# Lecture notes: fitting a nanobody to the strands of a leucine-rich repeat protein

## The two chains

The target was a leucine-rich repeat protein from *Escherichia coli*; the chain used here may be only one domain of it. The binder was a nanobody, a single antibody domain that usually grips its target through three loops, CDR1, CDR2 and CDR3. Both chains are numbered sequentially as shown, not by an antibody scheme.

Target sequence: MLPTSQLRPSGTFYSNSAETSAGIKSEITPTQIEEARAIGRLYIKDCDIEYLPQLPNEITSVTIENCNNLTTLTGLPVNTQNLSVINCEKLQITDIPSTVKIYILN

Starting nanobody: QVQLVETGGGLVQAGGSLRLSCATSGFTSDFWVLGWYRQAPGKERELVASITFSGSTKYADSVKGRFTISRDNAKNTISLEMNSLKPDDTAVYYCNIVDLDDDNEENWGQGTQVTVSS

Folding the sequences together gives this model.
């Protein structure tokens, strides 16, 4: 999905989730993981993964949106500073270090 | 400096409609959530509707089906269309924007009064 709703004039929408032909994403690809490592940010939207894959430690900001099969954040990068969870119905947000700033919109 | 300005409030009869607008300036993040909130006298502020940088929306159960949040990219504004208004919708309505990459900092407007008479 490419967003058209960004407020910032110079902003660029970033999405690192692969999309299936049905519009439901089933994995985070190696290419997307490398892009997230390079910029330090992971954004996952509309993905049916149940678990986070192995993720690079260079990632410090994670946004997860509409990932309704995700149940746990085991695998969250150890250097995460900002975690945002938007509309993730099954996700249990427990055992997250107190150093992580968490935003939840369910 | 981030500024948010709400407009479109006023007095309306029950069953009527209003459109609120939130104009933003000085905000530069690519990852954000903008929410409309309301606060009636003596009550806590509550989320009414939200829209994310990706276009996903969420509504409070009390307004679902009656209110619509949308973004006007040409005007860099977020609007709340409010239909079938009830006296219980009377409140000061605030827009708020959260930067998801800056310790989740929140920015609020000054609010616009909506009054629904029966």

In each round, one or more substitutions were made in the best design so far, called the template. A variant that ranked better became the next template. Every structure and every change in binding described here came from computation; none was measured in a laboratory.

## The site on the target

The site was formed mostly by neighboring strands. At one end lay the target's Arg41, Tyr43 and Lys45, followed by Ser61, Thr63 and Glu65, then Asn82 to Ile86, and finally Lys101 to Leu105. Asn87 and Asn106 sat in loops. The surface therefore mixed aromatic rings, positive charges, one acid and several small polar groups.

In the modelled starting complex, the binder's Phe31 (CDR1) lay against Tyr14, Arg41 and Tyr43, while Val33 met Tyr103. In CDR2, Phe53 covered Tyr43 and Thr63, and Thr52, Ser54 and Ser56 all hydrogen-bonded to Glu65. In CDR3, Asp101 formed a salt bridge with Arg41, and Val98 and Leu100 rested on Tyr103.

## CDR1 and CDR2 across the strands

Round 1 combined Val33→Ile in CDR1 with Lys58→Asn in CDR2. Val33 had been packed against the target's Tyr103, and Lys58 had hydrogen-bonded to the backbone of Asn106. The pair ranked far worse, and the template was kept. The model could not place the variant reliably, so its new contacts cannot be read. Isoleucine's extra bulk beside Tyr103 may have been unwelcome, but the pair does not isolate it.

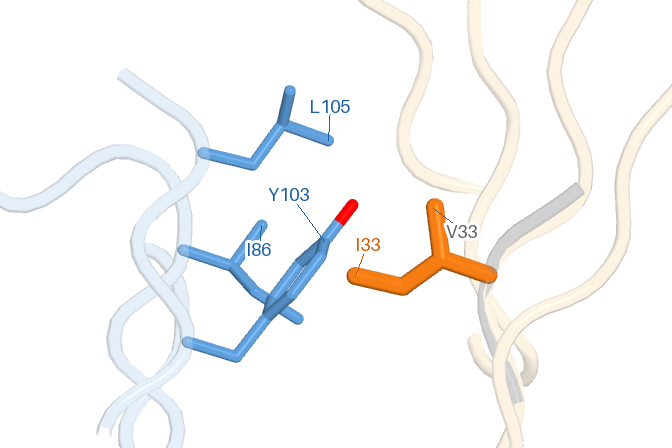
Close-up of Val33→Ile, laid onto the earlier design's pose, with the old side chain gray, the new one orange, and the target's Ile86, Tyr103 and Leu105 blue. In every panel, a dashed line is a polar contact in that particular model; the text counts only contacts that most of the models share.

Round 2 brought three substitutions: Phe27→Met, Thr28→Asn and Phe53→Leu. Phe27 had made only a glancing contact with the target's Arg8, Thr28 had no lasting contact, and Phe53 had covered Tyr43 and Thr63. The calculation strongly disfavored the trio, so the template stood. Again the predicted placement was too uncertain to interpret. Leucine is greasy but has no aromatic ring to set against Tyr43, which may have contributed.

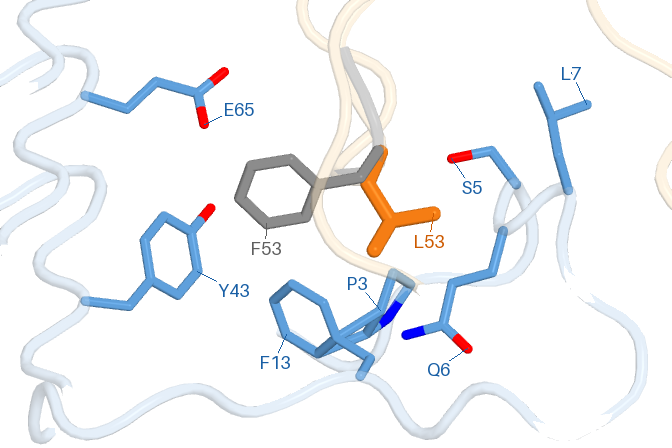
Close-up of Phe53→Leu, laid onto the earlier design's pose, with the target's Pro3, Ser5, Gln6, Leu7, Phe13, Tyr43 and Glu65.

Round 3 paired Ser29→Glu in CDR1 with Asp102→Trp in CDR3. Ser29 had no steady partner, and Asp102 had only brushed the target's Asn82. Together they were predicted to be very harmful, and the template did not change. Glu29 did gain a salt bridge with Arg8, and Trp102 settled on the same arginine. However, the pose moved, Asp103 left Lys101, and the side chain of Asp101 lost its hydrogen bond to Ser61. The bulky tryptophan may have displaced the loop, at a cost the new salt bridge did not repay.

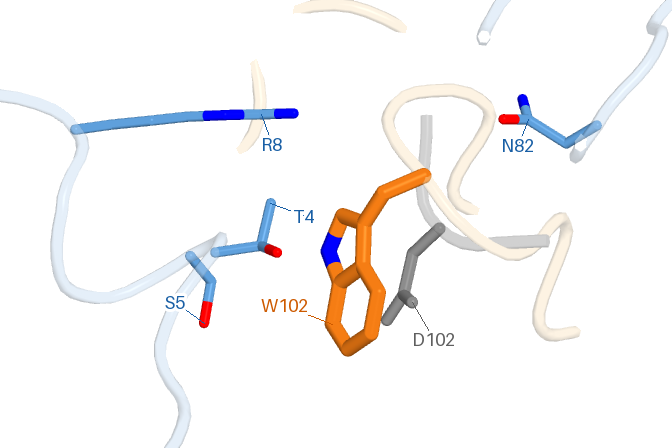
Close-up of Asp102→Trp, the old binder laid onto the new pose, with the target's Thr4, Ser5, Arg8 and Asn82.

Round 4 altered two CDR1 phenylalanines, Phe27→Gly and Phe31→Leu. The first had barely met Arg8; the second had packed on Tyr14, Arg41 and Tyr43. This variant ranked far worse and was dropped. Gly27 touched nothing steadily, and Leu31 kept only Arg41. The likely loss was the aromatic ring at position 31, although the change at 27 was never separated from it.

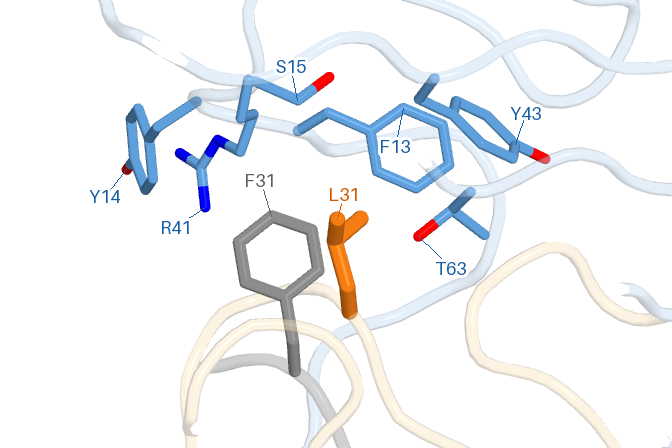
Close-up of Phe31→Leu, with the target's Phe13, Tyr14, Ser15, Arg41, Tyr43 and Thr63.

Round 5 touched all three loops with Thr28→Ser, Thr52→Gly and Asp101→Asn. Thr28 had no steady contact. Thr52 had hydrogen-bonded to the target's Glu65 and packed on Ile86, and Asp101 had held Arg41 by a salt bridge and Ser61 by a hydrogen bond. Binding was predicted to diminish greatly, and the template survived. No trustworthy pose emerged for the variant. Asparagine is uncharged and cannot form a salt bridge with Arg41, a plausible part of the loss.

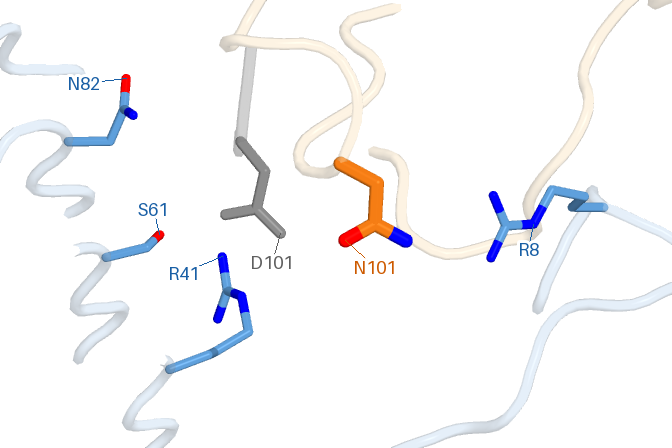
Close-up of Asp101→Asn, laid onto the earlier design's pose, with the target's Arg8, Arg41, Ser61 and Asn82.

Round 6 stayed within CDR2: Phe53→Gly and Lys58→Trp. Phe53 had lain on Tyr43 and Thr63, and Lys58 had bonded to the backbone of Asn106 while packing on that residue. The pair was heavily disfavored by the calculation, leaving the template as it was. The model gave no dependable arrangement for either new residue. Glycine has no side chain with which to cover Tyr43, so a loss at position 53 would be expected, though Trp58 may have added its own.

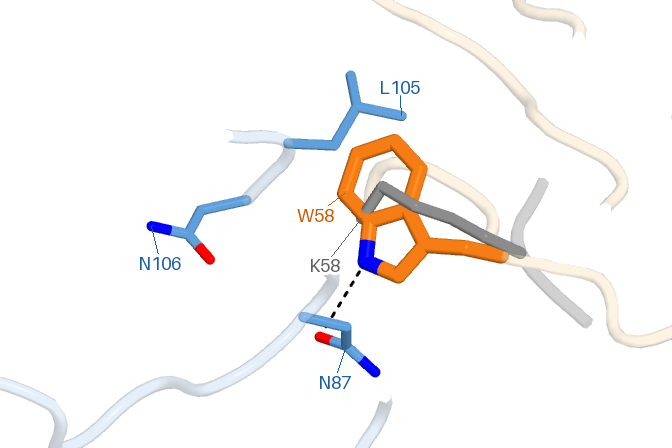
Close-up of Lys58→Trp, with the target's Asn87, Leu105 and Asn106.

Round 7 returned to Phe53→Gly, now with Gly55→Leu. Phe53 again supplied the cover over Tyr43 and Thr63, while Gly55 had touched nothing steadily. This version ranked worse, and the template held. The pose shifted, and neither Gly53 nor Leu55 found a lasting contact. The nonpolar surface removed at 53 was apparently not replaced by the leucine two residues along.

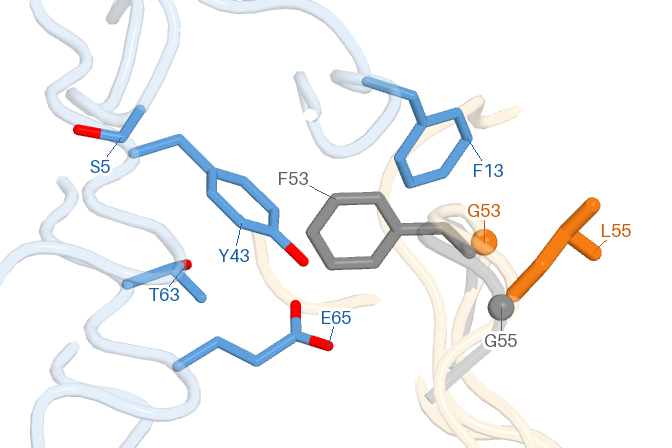
Close-up of Phe53→Gly and Gly55→Leu, with the target's Ser5, Phe13, Tyr43, Thr63 and Glu65.

## The CDR3 tip and residue 58, from Asn82 to Asn106

Round 8 joined Lys58→Asn in CDR2 with Asp103→Leu near the tip of CDR3. Lys58 had bonded to the backbone of Asn106, and Asp103 had rested on the target's Lys101. The calculation favored the pair, and both substitutions entered the template. Asn58 kept the link to Asn106 and added a hydrogen bond to Asn87. Leu103 spread over Asn82, Lys101, Ile102 and Tyr103, and its backbone hydrogen-bonded to Asn82. A nonpolar side chain probably suited Ile102 and Tyr103 better than an acid, but the two changes were not tested apart.

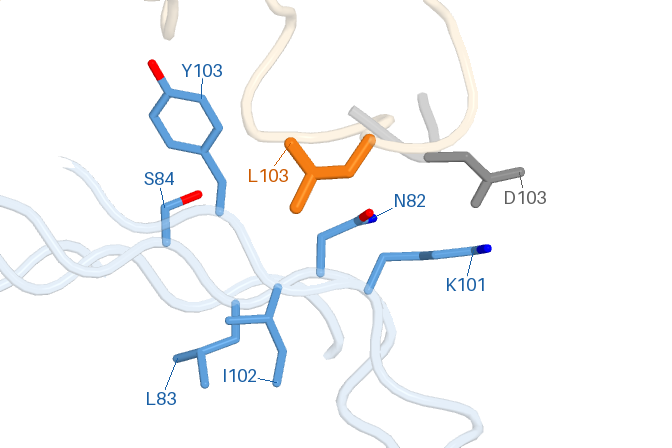
Close-up of Asp103→Leu, with the target's Asn82, Leu83, Ser84, Lys101, Ile102 and Tyr103.

Round 9 tested Phe27→Tyr, Ser56→Gln and Asn58→Thr on the new template. Phe27 now had no steady contact, Ser56 hydrogen-bonded to Glu65, and Asn58 bonded to Asn87 and the backbone of Asn106. The trio was predicted to be harmless, ranking about level, so the template was not replaced. Gln56 made only faint contacts, Thr58 moved onto Leu105, and Phe53 regained Thr63. Lost polar contacts may have been offset by nonpolar ones.

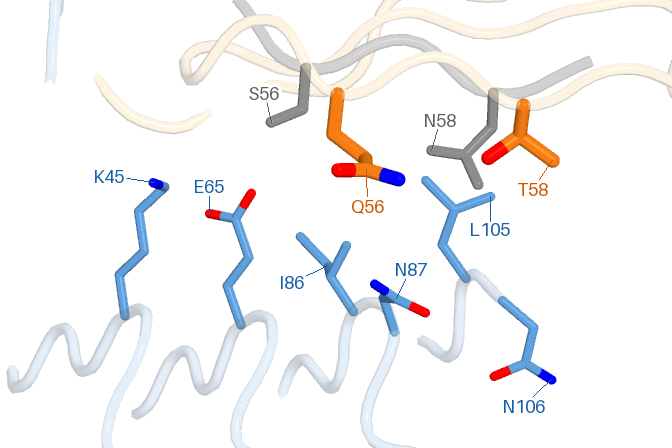
Close-up of Asn58→Thr and Ser56→Gln, with the target's Lys45, Glu65, Ile86, Asn87, Leu105 and Asn106.

Round 10 combined Ser29→Thr with Phe53→Leu. Ser29 had no steady contact, and Phe53 packed on Tyr43 in this template. The result ranked far worse and was set aside. The variant's position was not predicted with confidence, so no replacement contacts can be claimed. As before, leucine lacked the aromatic ring that had faced Tyr43, a possible reason for the drop.

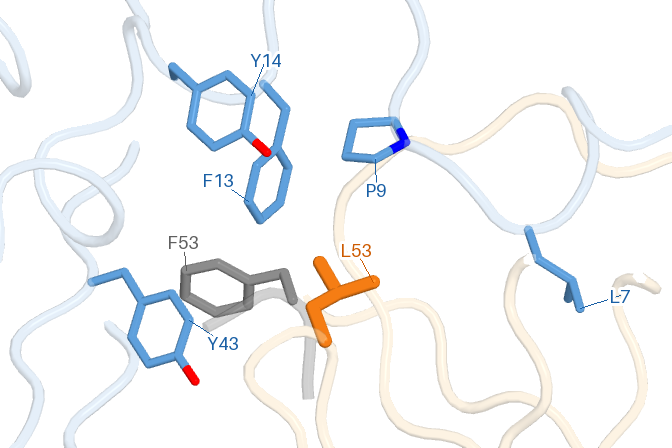
Close-up of Phe53→Leu, with the target's Leu7, Pro9, Phe13, Tyr14 and Tyr43.

Round 11 changed Phe27→Asp and Asn58→Arg. Phe27 made no lasting contact, whereas Asn58 bridged Asn87 and the backbone of Asn106. A large loss of binding was predicted, and the template remained. How the variant would sit was left unresolved. Arginine is much larger than asparagine and may not have fitted this arrangement, but Asp27 could equally have done harm.

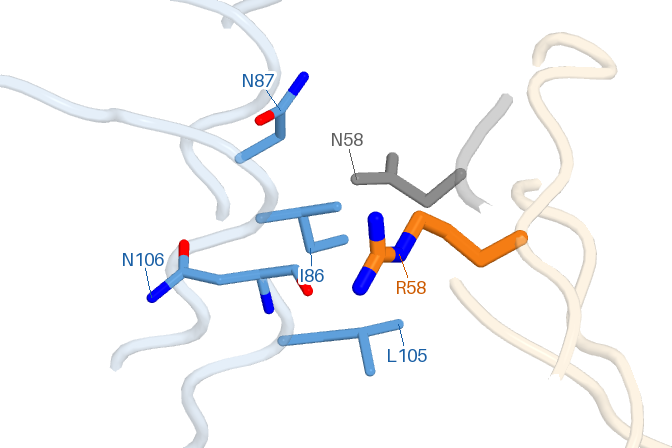
Close-up of Asn58→Arg, with the target's Ile86, Asn87, Leu105 and Asn106.

Round 12 carried Gly26→Asn, Phe27→Tyr and Leu103→Tyr. The two CDR1 residues had no steady contacts; Leu103 covered Asn82, Lys101, Ile102 and Tyr103, with a backbone hydrogen bond to Asn82. The set was predicted to be severely harmful, and the template was retained. Tyr103 of the binder still packed on the same four residues and gained hydrogen bonds to Ser84 and to the backbones of Leu83 and Ser84. Only Asn104's packing on Lys101 was lost. These contacts do not explain so large a drop.

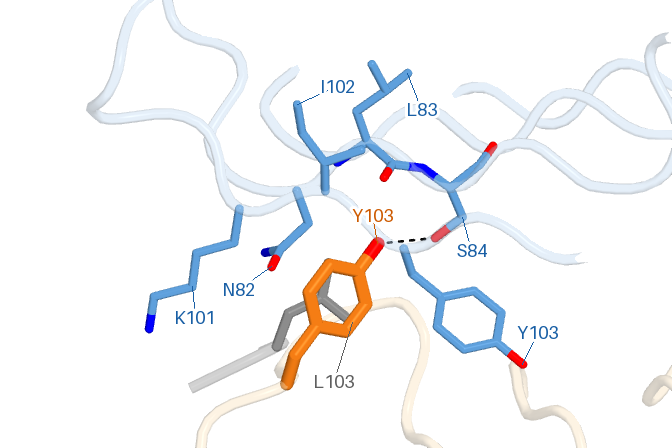
Close-up of Leu103→Tyr, with the target's Asn82, Leu83, Ser84, Lys101, Ile102 and Tyr103.

Round 13 trimmed three side chains: Ser54→Ala, Asn58→Ser and Leu103→Val. Ser54 had hydrogen-bonded to Glu65, Asn58 to Asn87 and the backbone of Asn106, and Leu103 had its broad nonpolar footing. The variant ranked worse, so none of the three was kept. Ala54 lost its contact, Ser58 kept only Asn87, and Val103 no longer reached Ile102. Leu100 also came away from Ser84 and Tyr103, despite new contacts by Phe31, Val33 and Tyr37. Smaller side chains probably gave up more than the shifted pose recovered.

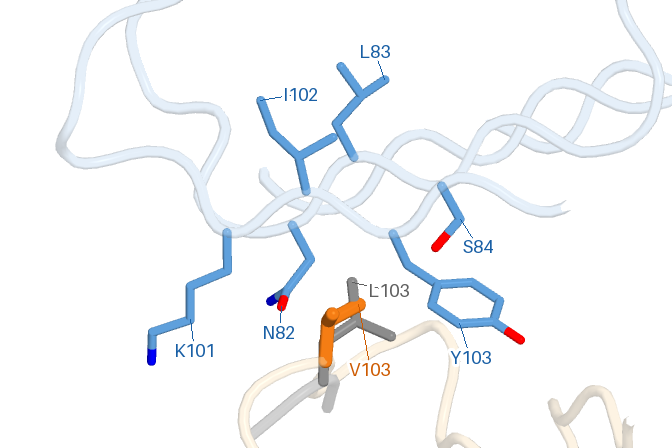
Close-up of Leu103→Val, with the target's Asn82, Leu83, Ser84, Lys101, Ile102 and Tyr103.

## The Arg41 and Tyr43 corner

Round 14 placed Phe27→Leu beside Phe31→Pro. Phe27 was free of steady contacts, and Phe31 packed on Arg41 and Tyr43. The calculation disfavored the change, and the template stayed. Pro31 kept Arg41 but lost Tyr43. Asp30 gained a salt bridge with Arg41 and Ser54 a hydrogen bond to Tyr43, yet the ranking still fell. Proline has no aromatic ring to offer Tyr43, which may be why.

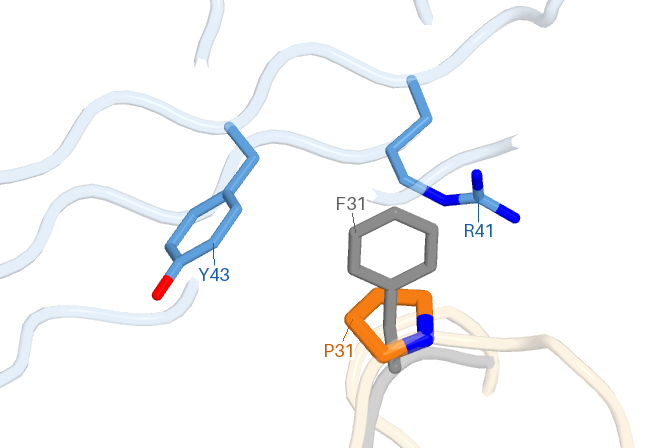
Close-up of Phe31→Pro, with the target's Arg41 and Tyr43.

Round 15 coupled Val33→Ile with Asp101→His. Val33 packed on Tyr103; Asp101 held Arg41 by a salt bridge, Ser61 by a hydrogen bond, and Asn82 through its backbone. The pair ranked far worse, and the template was unchanged. Ile33 reached both Ile86 and Tyr103, and His101 still hydrogen-bonded to Arg41 and Ser61, but the salt bridge was gone. Histidine, usually neutral, is a weak substitute for an acid facing arginine, though Ile33 may share the blame.

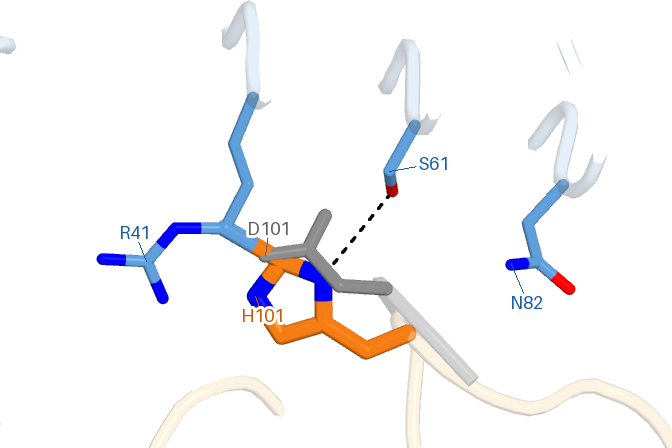
Close-up of Asp101→His, with the target's Arg41, Ser61 and Asn82.

Round 16 introduced Ser29→Asn, Leu34→Val and Phe53→Glu. Neither Ser29 nor Leu34 touched the target steadily, while Phe53 lay on Tyr43. Together they were predicted to be strongly detrimental, and the template was left alone. The modelled pose was too doubtful to show what replaced the old contacts. A charged glutamate is a poor stand-in for an aromatic ring against Tyr43, the likeliest source of trouble.

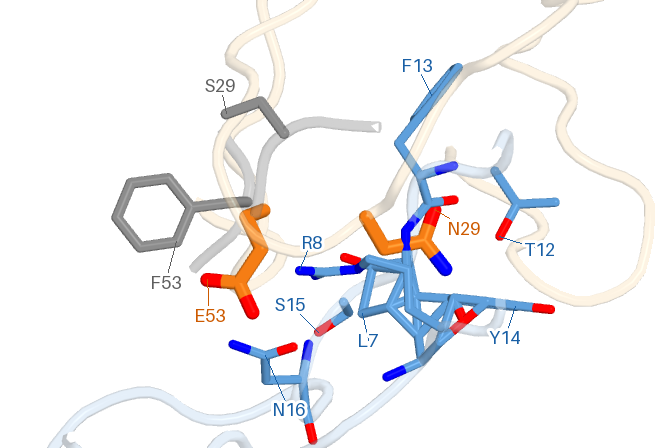
Close-up of Phe53→Glu and Ser29→Asn, laid onto the earlier design's pose, with the target's Leu7, Arg8, Thr12, Phe13, Tyr14, Ser15 and Asn16.

## CDR3 beside Lys101 and the flanking positions

Round 17 assembled Ser56→Thr, Val98→Arg and Asn104→Asp. Ser56 had hydrogen-bonded to Glu65, Val98 had packed on Tyr103, and Asn104 on Lys101. This trio was predicted to boost binding, and all three substitutions joined the template. Thr56 and Arg98 kept their predecessors' partners, while Asp104 added a salt bridge to its packing on Lys101. That pairing of opposite charges is the clearest candidate for the gain, though it was not isolated.

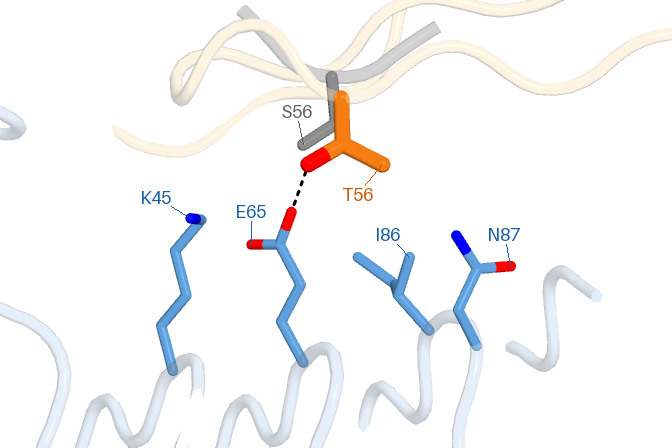
Close-up of Ser56→Thr, with the target's Lys45, Glu65, Ile86 and Asn87.

Round 18 made Asn58→Thr and Leu103→Ala. Asn58 now packed on Leu105 as well as bonding to Asn87 and the backbone of Asn106; Leu103 still covered its four target residues. The variant ranked far worse, and the template persisted. Thr58 kept only packing on Asn106. Ala103 retained its backbone bond to Asn82 but packed on Lys101 alone. Alanine was probably too small to fill leucine's place.

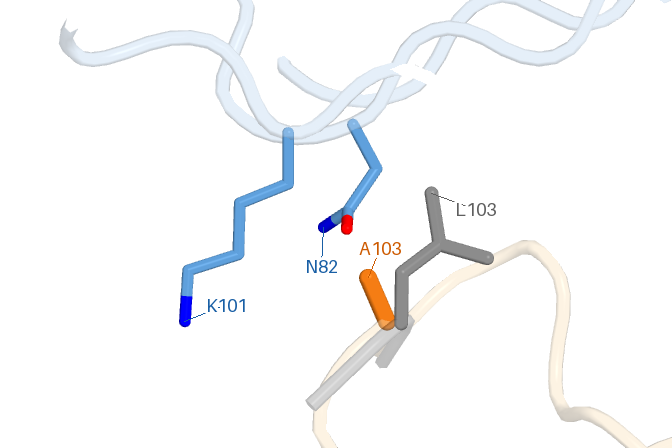
Close-up of Leu103→Ala, the old binder laid onto the new pose, with the target's Asn82 and Lys101.

Round 19 paired Leu34→Arg in CDR1 with Glu105→Asn in CDR3. Neither original residue had a steady contact with the target. The pair ranked better and was carried into the template. Neither new residue touched the target steadily either. Elsewhere Phe31 gained Thr63, Ser54 gained Tyr43 and Thr56 packed on Glu65, while Leu100 left Ser84. Any benefit must have been indirect, and the contacts do not show how it arose.

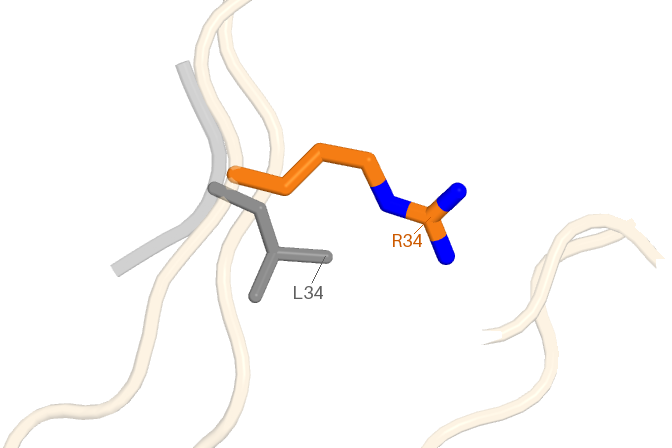
Close-up of Leu34→Arg, with no target residue close enough to be drawn.

## The whole complex

The best design overall was the one from round 19. It carried Leu34→Arg, Ser56→Thr, Lys58→Asn, Val98→Arg, Asp103→Leu, Asn104→Asp and Glu105→Asn, and it ranked far better than the starting nanobody, with a confidently predicted interface.

Final nanobody: QVQLVETGGGLVQAGGSLRLSCATSGFTSDFWVRGWYRQAPGKERELVASITFSGTTNYADSVKGRFTISRDNAKNTISLEMNSLKPDDTAVYYCNIRDLDDLDNENWGQGTQVTVSS

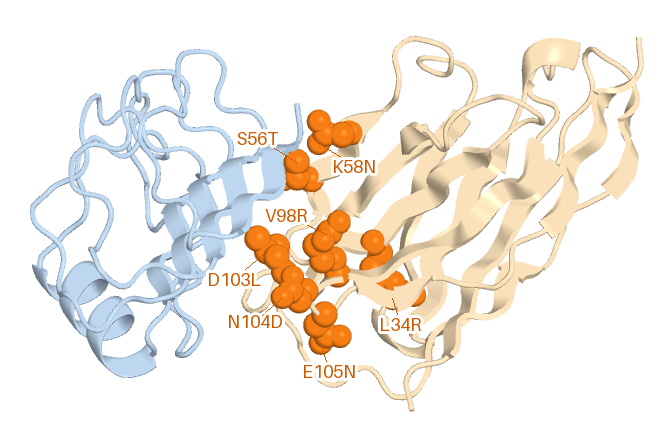
The whole final complex, with the target pale blue, the binder pale orange, and the side chains that differ from the start shown as orange spheres.

## What this target wants from a binder

At the Arg41 and Tyr43 end, the predictions favor aromatic rings at binder positions 31 and 53. Leucine and proline at 31, and leucine, glycine and glutamate at 53, all appeared in variants that ranked worse, though always with other substitutions. Position 101 favors aspartate, whose negative charge faces Arg41; variants with asparagine or histidine there ranked far worse, also in company.

Near Glu65, small hydroxyl side chains at 54 and 56 served well. Threonine at 56 belonged to a favored set, and glutamine there to a neutral one. Position 58 favors asparagine, which can reach Asn87 and Asn106. Threonine gave mixed results, serine appeared in a poorer variant, and the bulky tryptophan and arginine appeared only in much poorer ones.

At the other end, position 103 favors leucine over Asn82, Lys101, Ile102 and Tyr103. Valine, alanine and tyrosine all came with losses, so neither trimming this residue nor swapping it for a polar aromatic ring looks promising. An acid at 104 suits Lys101. Valine at 33 is the safer choice, since both variants with isoleucine ranked far worse, and arginine at 98 is compatible with Tyr103.

Above all, the predictions advise against giving up the rings near Tyr43, the negative charge facing Arg41, or the leucine at 103. They also warn against counting contacts alone: some variants gained bonds and still ranked far worse, while the last favored pair never touched the target steadily.